User: The target is the bacterial thiamine biosynthesis protein ThiS.

Target sequence: MTVWLNSEQKQLEDPTCLAEALARWQPPGEGFAIAINDVFVPRANYAATQLRDGDQIELLVPMQGG

Starting antibody Fv, each chain numbered sequentially: VH: QVQLVQSGAEVKKPGSSVKVSCKASGYTFSIYILHWVRQAPGQGLEWMGEIFPKYGTGDYNQRFKGRVTITADESTSTAYMELSSLRSEDTAVYYCARDGYGGIGPFAIWGQGTLVTVSS VL: DIVMTQTPLSLSVTPGQPASISCRSSQSLEGSYLKNSLHWYLQKPGQSPQLLIYEISNRFSGVPDRFSGSGSGTDFTLKISRVEAEDVGVYYCMQSGPEEDTFGQGTKLEIK

In silico complex, binder last:
Amino acid sequence: MTVWLNSEQKQLEDPTCLAEALARWQPPGEGFAIAINDVFVPRANYAATQLRDGDQIELLVPMQGG
Amino acid sequence: QVQLVQSGAEVKKPGSSVKVSCKASGYTFSIYILHWVRQAPGQGLEWMGEIFPKYGTGDYNQRFKGRVTITADESTSTAYMELSSLRSEDTAVYYCARDGYGGIGPFAIWGQGTLVTVSS
Amino acid sequence: DIVMTQTPLSLSVTPGQPASISCRSSQSLEGSYLKNSLHWYLQKPGQSPQLLIYEISNRFSGVPDRFSGSGSGTDFTLKISRVEAEDVGVYYCMQSGPEEDTFGQGTKLEIK
């Protein structure tokens, strides 16, 4: 299946949950927030969130100091 | 400076509701998750839930069984926690705290706390 | 929920002596994408909690170097190499791992 991480196209096996995708992608190590199709996904839900073909995944890493 | 300023203390009767505000300043409110944590007298800290203001949604501690509602108003940079069907056990200091994702550390910034007393 | 268990619950220390506080989680906090999800807070009398140590061992800005954190898996430790009078208060560990955020029950530090 194909999903989008920010503006980048990603290929994943079907099925893959969000937790598994994040384990593969290894986002930068200090923390982030996730939204899928403009819906916030709390960290507690990553393992229970099944990804689907065409999902628009936003990874947010806000700037410090402001 | 980054600040979270909460509304004042409240005295409530059992069965009523309370809504505590948390006004943020000094940072971009919409993109930081805000949490609510309470502390009963002489007790430890209990996480109540969170909100991501940009999306207007979050997660809740299931122990409150739908009694808690957390909202955010981006236009005023203010988050709210409403606890309904109050019981004497809900007497506590209620804190808002900002999540620190992006290298700041979680709950690096706390509000001053709001005492809610539930008594007959 | 992940239960966080602190020991001791109370600690009385002479100024200048070391102190050590243990925090144990009911399940491992190690994960492939949620790294080092254990943090320490101090609540001084009459104040809001303040962050001391984040992600097991990183001191938050302005925290003295006499505070250190360590651990992995289910076992974590906060150490104070030389306790000072301003260190009085209640210390909490917190996990921000794969489930809801949970705090330990607290460890009260007093000066002898």

Expert: Every structure and binding effect described here is computed, not measured.

User: The first variant is light-chain K35P+S96I+G97S. Lys35 grazes target Gln26, while Ser96 and Gly97 hydrogen-bond through their backbones to target Arg43. How does it bind compared with the start?

Expert: It is predicted to bind more weakly, so the start remains the baseline. No reliable bound structure emerges. The mutations may distort the loops around target Arg43, but none can be blamed individually.

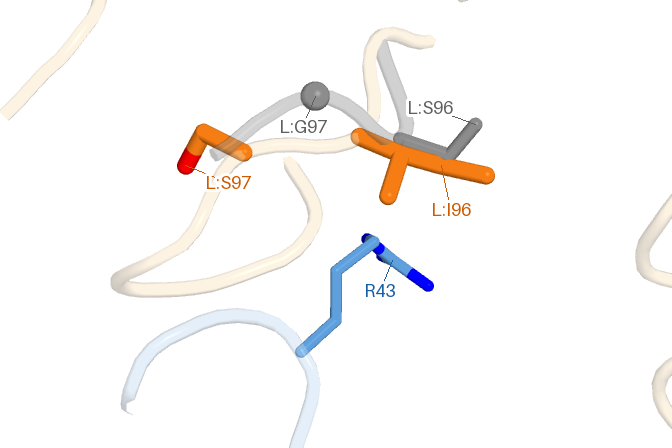
Light-chain S96I+G97S is overlaid on the earlier pose near target Arg43, with old side chains gray, new ones orange and target residues blue. Only one of the repeated predictions is pictured each time, with dashes for its possible hydrogen bonds; the text counts only contacts that most of the models share.

User: Heavy-chain Ile33 rests against target Phe40. Is I33F worse at binding?

Expert: No, it is predicted to be better and becomes the baseline. The ring reaches target Gly31 and Ala33 as well as Phe40, probably covering this nonpolar patch more fully. The pose shifts, and heavy-chain Glu50 gains a salt bridge to target Arg43.

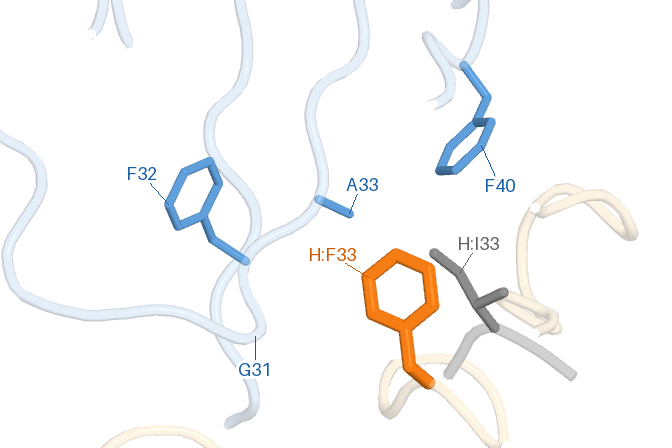
Heavy-chain I33F is shown with target Gly31, Phe32, Ala33 and Phe40.

User: Heavy-chain Thr57 skims target Phe40. Does T57G reduce the antibody's hold?

Expert: No, the modelled hold becomes firmer, and Gly57 is kept. It still only skims Phe40, but heavy-chain Tyr55 gains a hydrogen bond to target Glu58. Glycine may let the loop settle more comfortably.

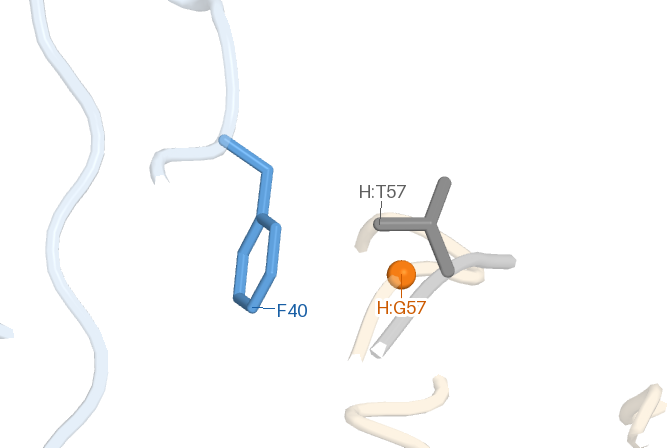
Heavy-chain T57G is shown with target Phe40.

User: Heavy-chain Tyr32 lies against target Pro62. Would Y32D be preferred?

Expert: No, the baseline is predicted to bind far better. Aspartate still contacts Pro62, but heavy-chain Tyr101 loses target Gly29 and Val61. A small charged group is probably a poor substitute for an aromatic face against proline.

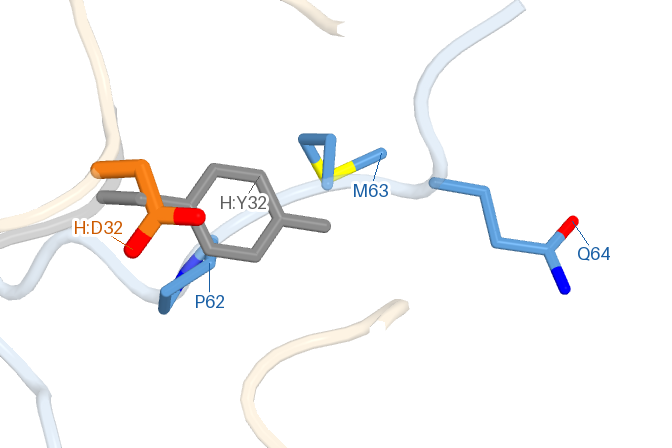
Heavy-chain Y32D is shown with target Pro62, Met63 and Gln64.

User: Heavy-chain Gly58 brushes target Phe40 and Pro42. Would G58I leave binding unaffected?

Expert: No, predicted binding drops, so glycine stays. Isoleucine merely brushes Phe40, while heavy-chain Asp59 loses its salt bridge to target Arg43 and its hydrogen bonds to the Arg43 and Ala44 backbone. The branched side chain may displace its neighbour.

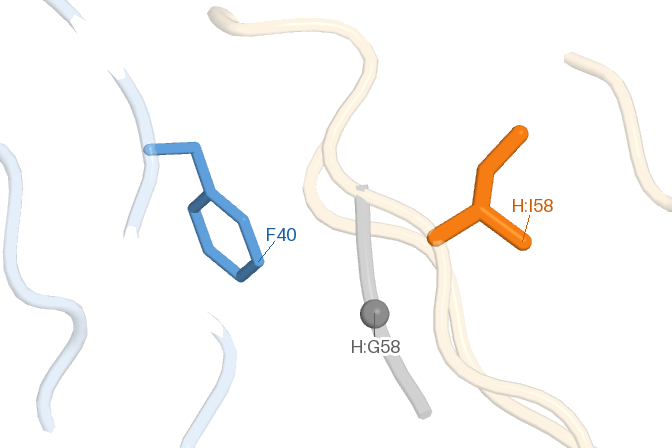
Heavy-chain G58I is shown with target Phe40.

User: Heavy-chain Gly57 hardly contacts target Phe40. How does G57Y compare with the baseline?

Expert: It is predicted to bind far more weakly and is dropped. Tyrosine packs against target Phe40 and Pro42, yet heavy-chain Asp59 loses its hydrogen bond to target Ala44. With glycine ahead of both threonine and tyrosine, loop shape seems to matter more here than added contact.

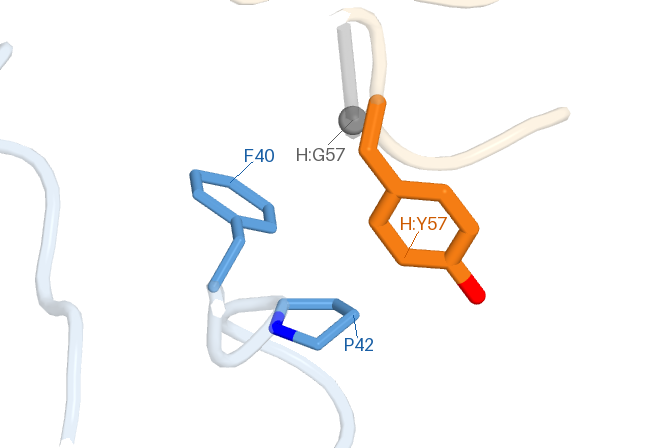
Heavy-chain G57Y is shown with target Phe40 and Pro42.

User: Next is heavy-chain Y32F+G102D with light-chain S96I. Tyr32 meets target Pro62, Gly102 has no stable contact, and Ser96 now hydrogen-bonds to target Glu30. Is this variant worse?

Expert: No, it is predicted to be better, and all three mutations carry forward. Heavy-chain Phe32 keeps the proline contact, heavy-chain Asp102 grazes target Pro28 and Glu30, and light-chain Ile96 packs against Glu30. New packing elsewhere, including heavy-chain Ile31 on target Met63, may outweigh heavy-chain Asp59's lost salt bridge. No single mutation can be credited.

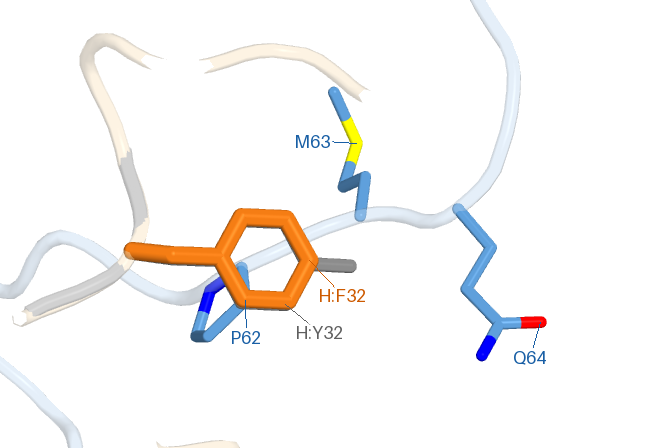
Heavy-chain Y32F is shown with target Pro62, Met63 and Gln64.

User: Heavy-chain Phe32 sits on target Pro62, while heavy-chain Asp102 and Pro106 lightly touch target Glu30. Does F32Y+D102N+P106T reduce the hold?

Expert: Yes, the predicted hold is greatly reduced, so the baseline stands. In the heavy chain, Tyr32 retains target Pro62, Asn102 skims target Pro62 through Gln64, and Thr106 has no stable contact. Heavy-chain Ile31 and Lys54 lose packing despite new salt bridges elsewhere. Since Tyr32 is tolerated in earlier baselines, the CDR-H3 mutations are the likelier cause.

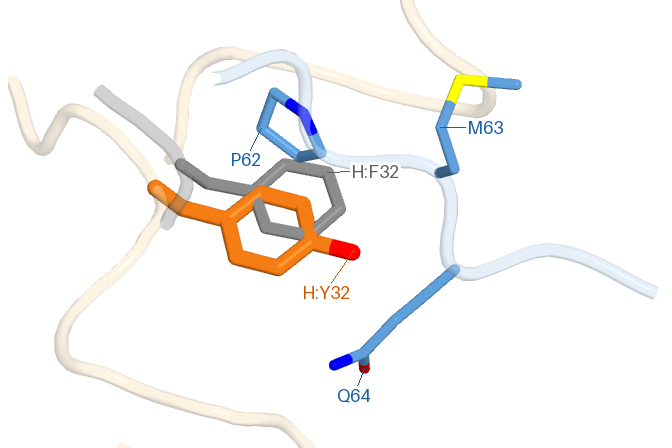
Heavy-chain F32Y is shown with target Pro62, Met63 and Gln64.

User: Consider heavy-chain P106A with light-chain L38V+E99Y. Pro106 grazes target Glu30, Leu38 has no lasting target contact, and Glu99 rests on target Ala44. Would this be preferred?

Expert: Yes, it is predicted to bind better and becomes the baseline. The mutated positions keep much the same contacts. However, heavy-chain Asp102 gains a backbone hydrogen bond with target Pro62 and packing on Met63, and heavy-chain Tyr101 trades target Pro28 and Phe32 for Gln64. Removing proline may let CDR-H3 rearrange, though that mutation is not tested alone.

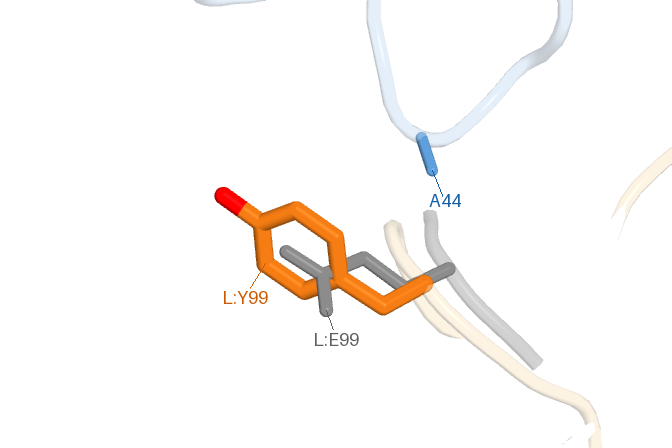
Light-chain E99Y is shown with target Ala44.

User: Light-chain Glu100 just reaches target Arg43. Would E100S leave binding unaffected?

Expert: Yes, predicted binding is essentially unaffected, and the baseline stays. Serine is equally peripheral, suggesting that this charge contributes little.

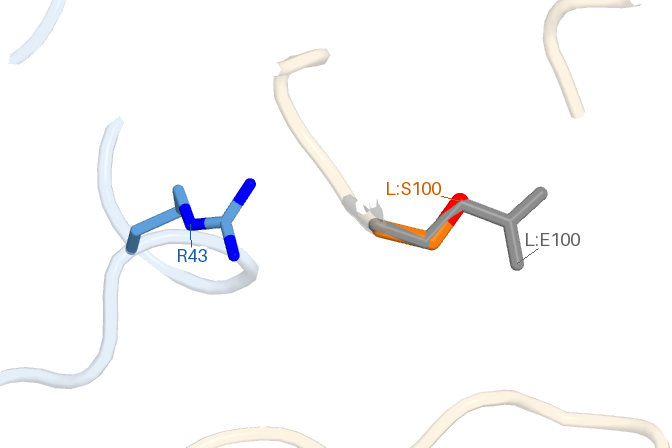
Light-chain E100S is shown with target Arg43.

User: Now take heavy-chain D102G with light-chain Y99E+E100S. Asp102 engages target Pro62, Met63 and Gln64, Tyr99 meets target Ala44, and Glu100 grazes target Arg43. How does this compare?

Expert: It is predicted to bind about as well as the baseline, which is retained. Heavy-chain Gly102 keeps only the backbone bond with target Pro62. Light-chain Glu99 still meets target Ala44, and light-chain Ser100 bonds through its backbone to target Arg43. Either these side chains matter little or their effects cancel.

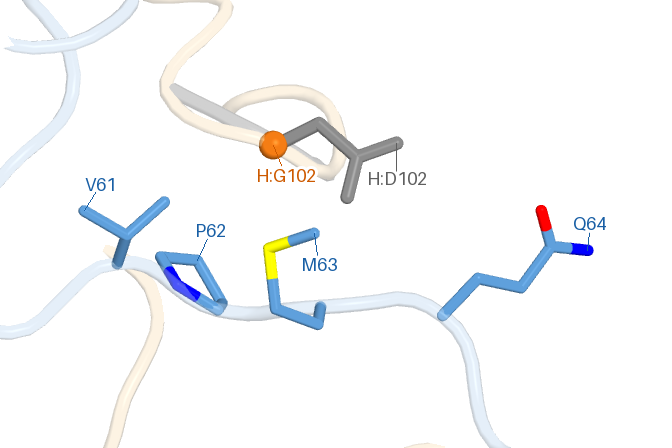
Heavy-chain D102G is shown with target Val61, Pro62, Met63 and Gln64.

User: Heavy-chain Phe32 contacts target Pro62, light-chain Ile96 contacts target Glu30, and light-chain Pro98 skims target Arg43 and Ala44. Is heavy-chain F32V with light-chain I96E+P98D worse?

Expert: Yes, predicted binding is far worse, and the variant is discarded. Those contacts persist, but light-chain Glu96 puts a negative charge beside target Glu30, and heavy-chain Ile31 loses target Pro62. Repulsion and the missing aromatic ring could both contribute.

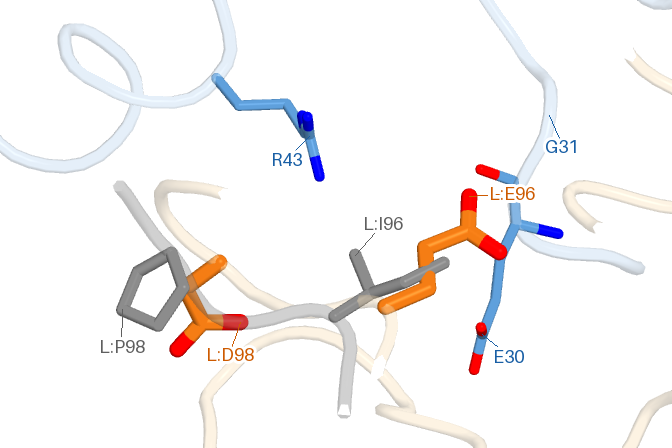
Light-chain I96E+P98D is shown with target Glu30, Gly31 and Arg43.

User: Heavy-chain Gly103 hydrogen-bonds, backbone to backbone, with target Glu30 and Gly31. Does G103A reduce the hold?

Expert: Yes, the computed hold is reduced, so glycine remains. Alanine makes no stable contact, and heavy-chain Asp102 lets go of target Pro62, Met63 and Gln64. Even a methyl group seems to disturb this loop's fit.

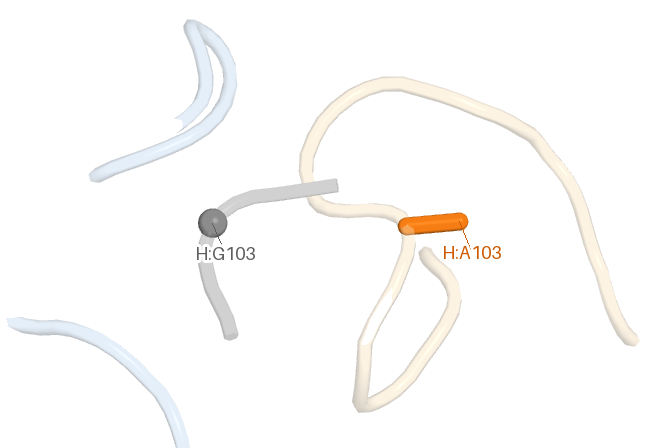
Heavy-chain G103A is shown with the old antibody overlaid on the new pose and no target residue close enough to draw.

User: Next comes heavy-chain Y55F+G103V with light-chain E55I. Tyr55 lies against target Ala35 and Phe40, Gly103 makes those backbone bonds, and Glu55 sits near the like-charged target Glu30. Would this be preferred?

Expert: No, the baseline is predicted to bind far better. Heavy-chain Phe55 adds target Ala33, Glu58 and Leu60, and light-chain Ile55 packs against target Glu30, but heavy-chain Val103 loses the backbone bonds. Given G103A, losing glycine probably outweighs any benefit from the other mutations.

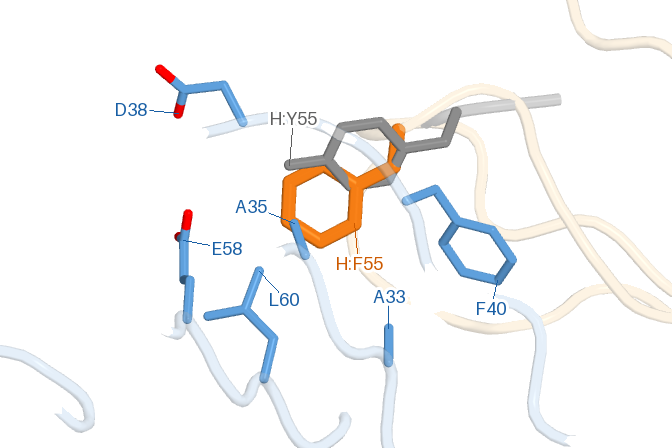
Heavy-chain Y55F is shown with target Ala33, Ala35, Asp38, Phe40, Glu58 and Leu60.

User: What about heavy-chain Y101F with light-chain G31F+Y99P? Tyr101 contacts target Pro62 and Gln64, light-chain Gly31 brushes target Ala23, and Tyr99 meets target Ala44. Is binding unaffected?

Expert: No, predicted binding drops, and the baseline stands. Heavy-chain Phe101 adds target Met63, light-chain Pro99 adds a backbone bond to target Arg43, and light-chain Phe31 finds no steady partner. Heavy-chain Asp59 shifts its packing from target Ala44 to Arg43. These contacts do not clearly explain the decline.

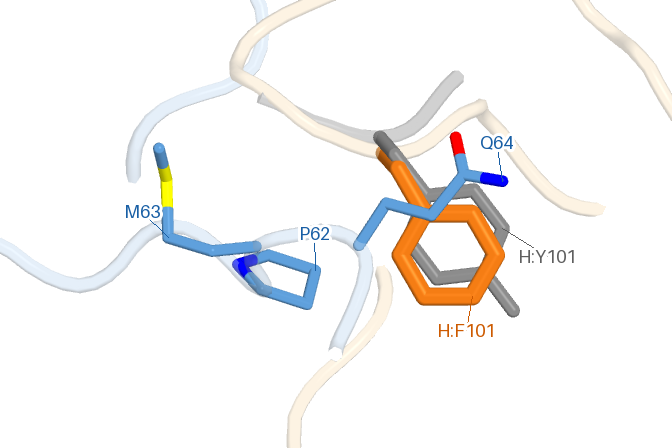
Heavy-chain Y101F is shown with target Pro62, Met63 and Gln64.

User: Consider heavy-chain F33S+G58R with light-chain G97P. Phe33 covers target Ala33 and Phe40, Gly58 grazes target Phe40 and Pro42, and Gly97's backbone bonds to target Arg43. How does this compare?

Expert: It is predicted to bind far more weakly and is not kept. With no dependable bound structure, the cause is uncertain. Removing a favorable ring and replacing two flexible glycines could each hurt.

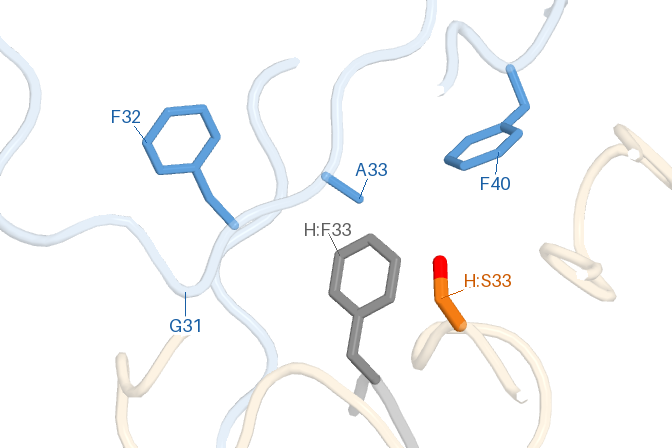
Heavy-chain F33S is shown with target Gly31, Phe32, Ala33 and Phe40.

User: Which design is best overall?

Expert: The best carries heavy-chain Y32F+I33F+T57G+G102D+P106A and light-chain L38V+S96I+E99Y. It is predicted to bind far better than the start, with a confidently modelled interface.

Final sequence: VH: QVQLVQSGAEVKKPGSSVKVSCKASGYTFSIFFLHWVRQAPGQGLEWMGEIFPKYGGGDYNQRFKGRVTITADESTSTAYMELSSLRSEDTAVYYCARDGYDGIGAFAIWGQGTLVTVSS VL: DIVMTQTPLSLSVTPGQPASISCRSSQSLEGSYLKNSVHWYLQKPGQSPQLLIYEISNRFSGVPDRFSGSGSGTDFTLKISRVEAEDVGVYYCMQIGPYEDTFGQGTKLEIK

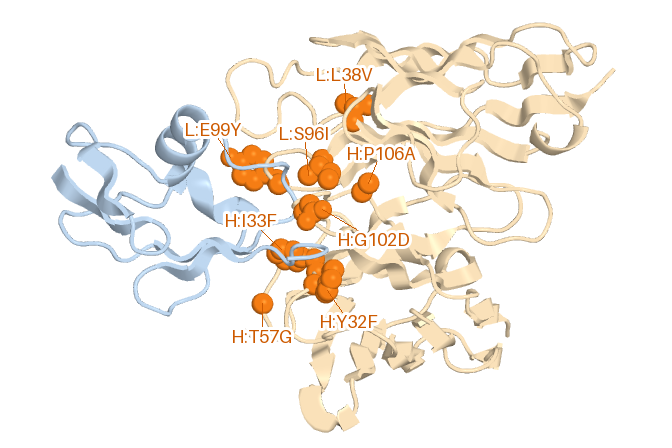
The final complex shows the target in pale blue and the antibody in pale orange, with side chains that differ from the start as orange spheres.

User: What does this target want from a binder?

Expert: The predictions favor aromatic rings on its nonpolar patches. Heavy-chain Phe33, Phe52 and Tyr55 together cover target Ala33, Ala35, Phe40 and Leu60, while heavy-chain Phe32 and Tyr101 meet target Pro62.

Target Arg43 takes acidic partners, heavy-chain Glu50 and light-chain Asp101, plus the backbone of light-chain Gly97. Heavy-chain Asp59 holds the target backbone at Arg43 and Ala44. Target Glu30 takes hydrogen bonds from light-chain Ser37 and His39 and packing from light-chain Ile96.

The predictions also favor glycine at heavy-chain 57, 58 and 103, apparently to preserve loop shape and nearby hydrogen bonds. They disfavor larger residues there, aspartate at heavy-chain 32 and, less certainly, added negative charge beside target Glu30.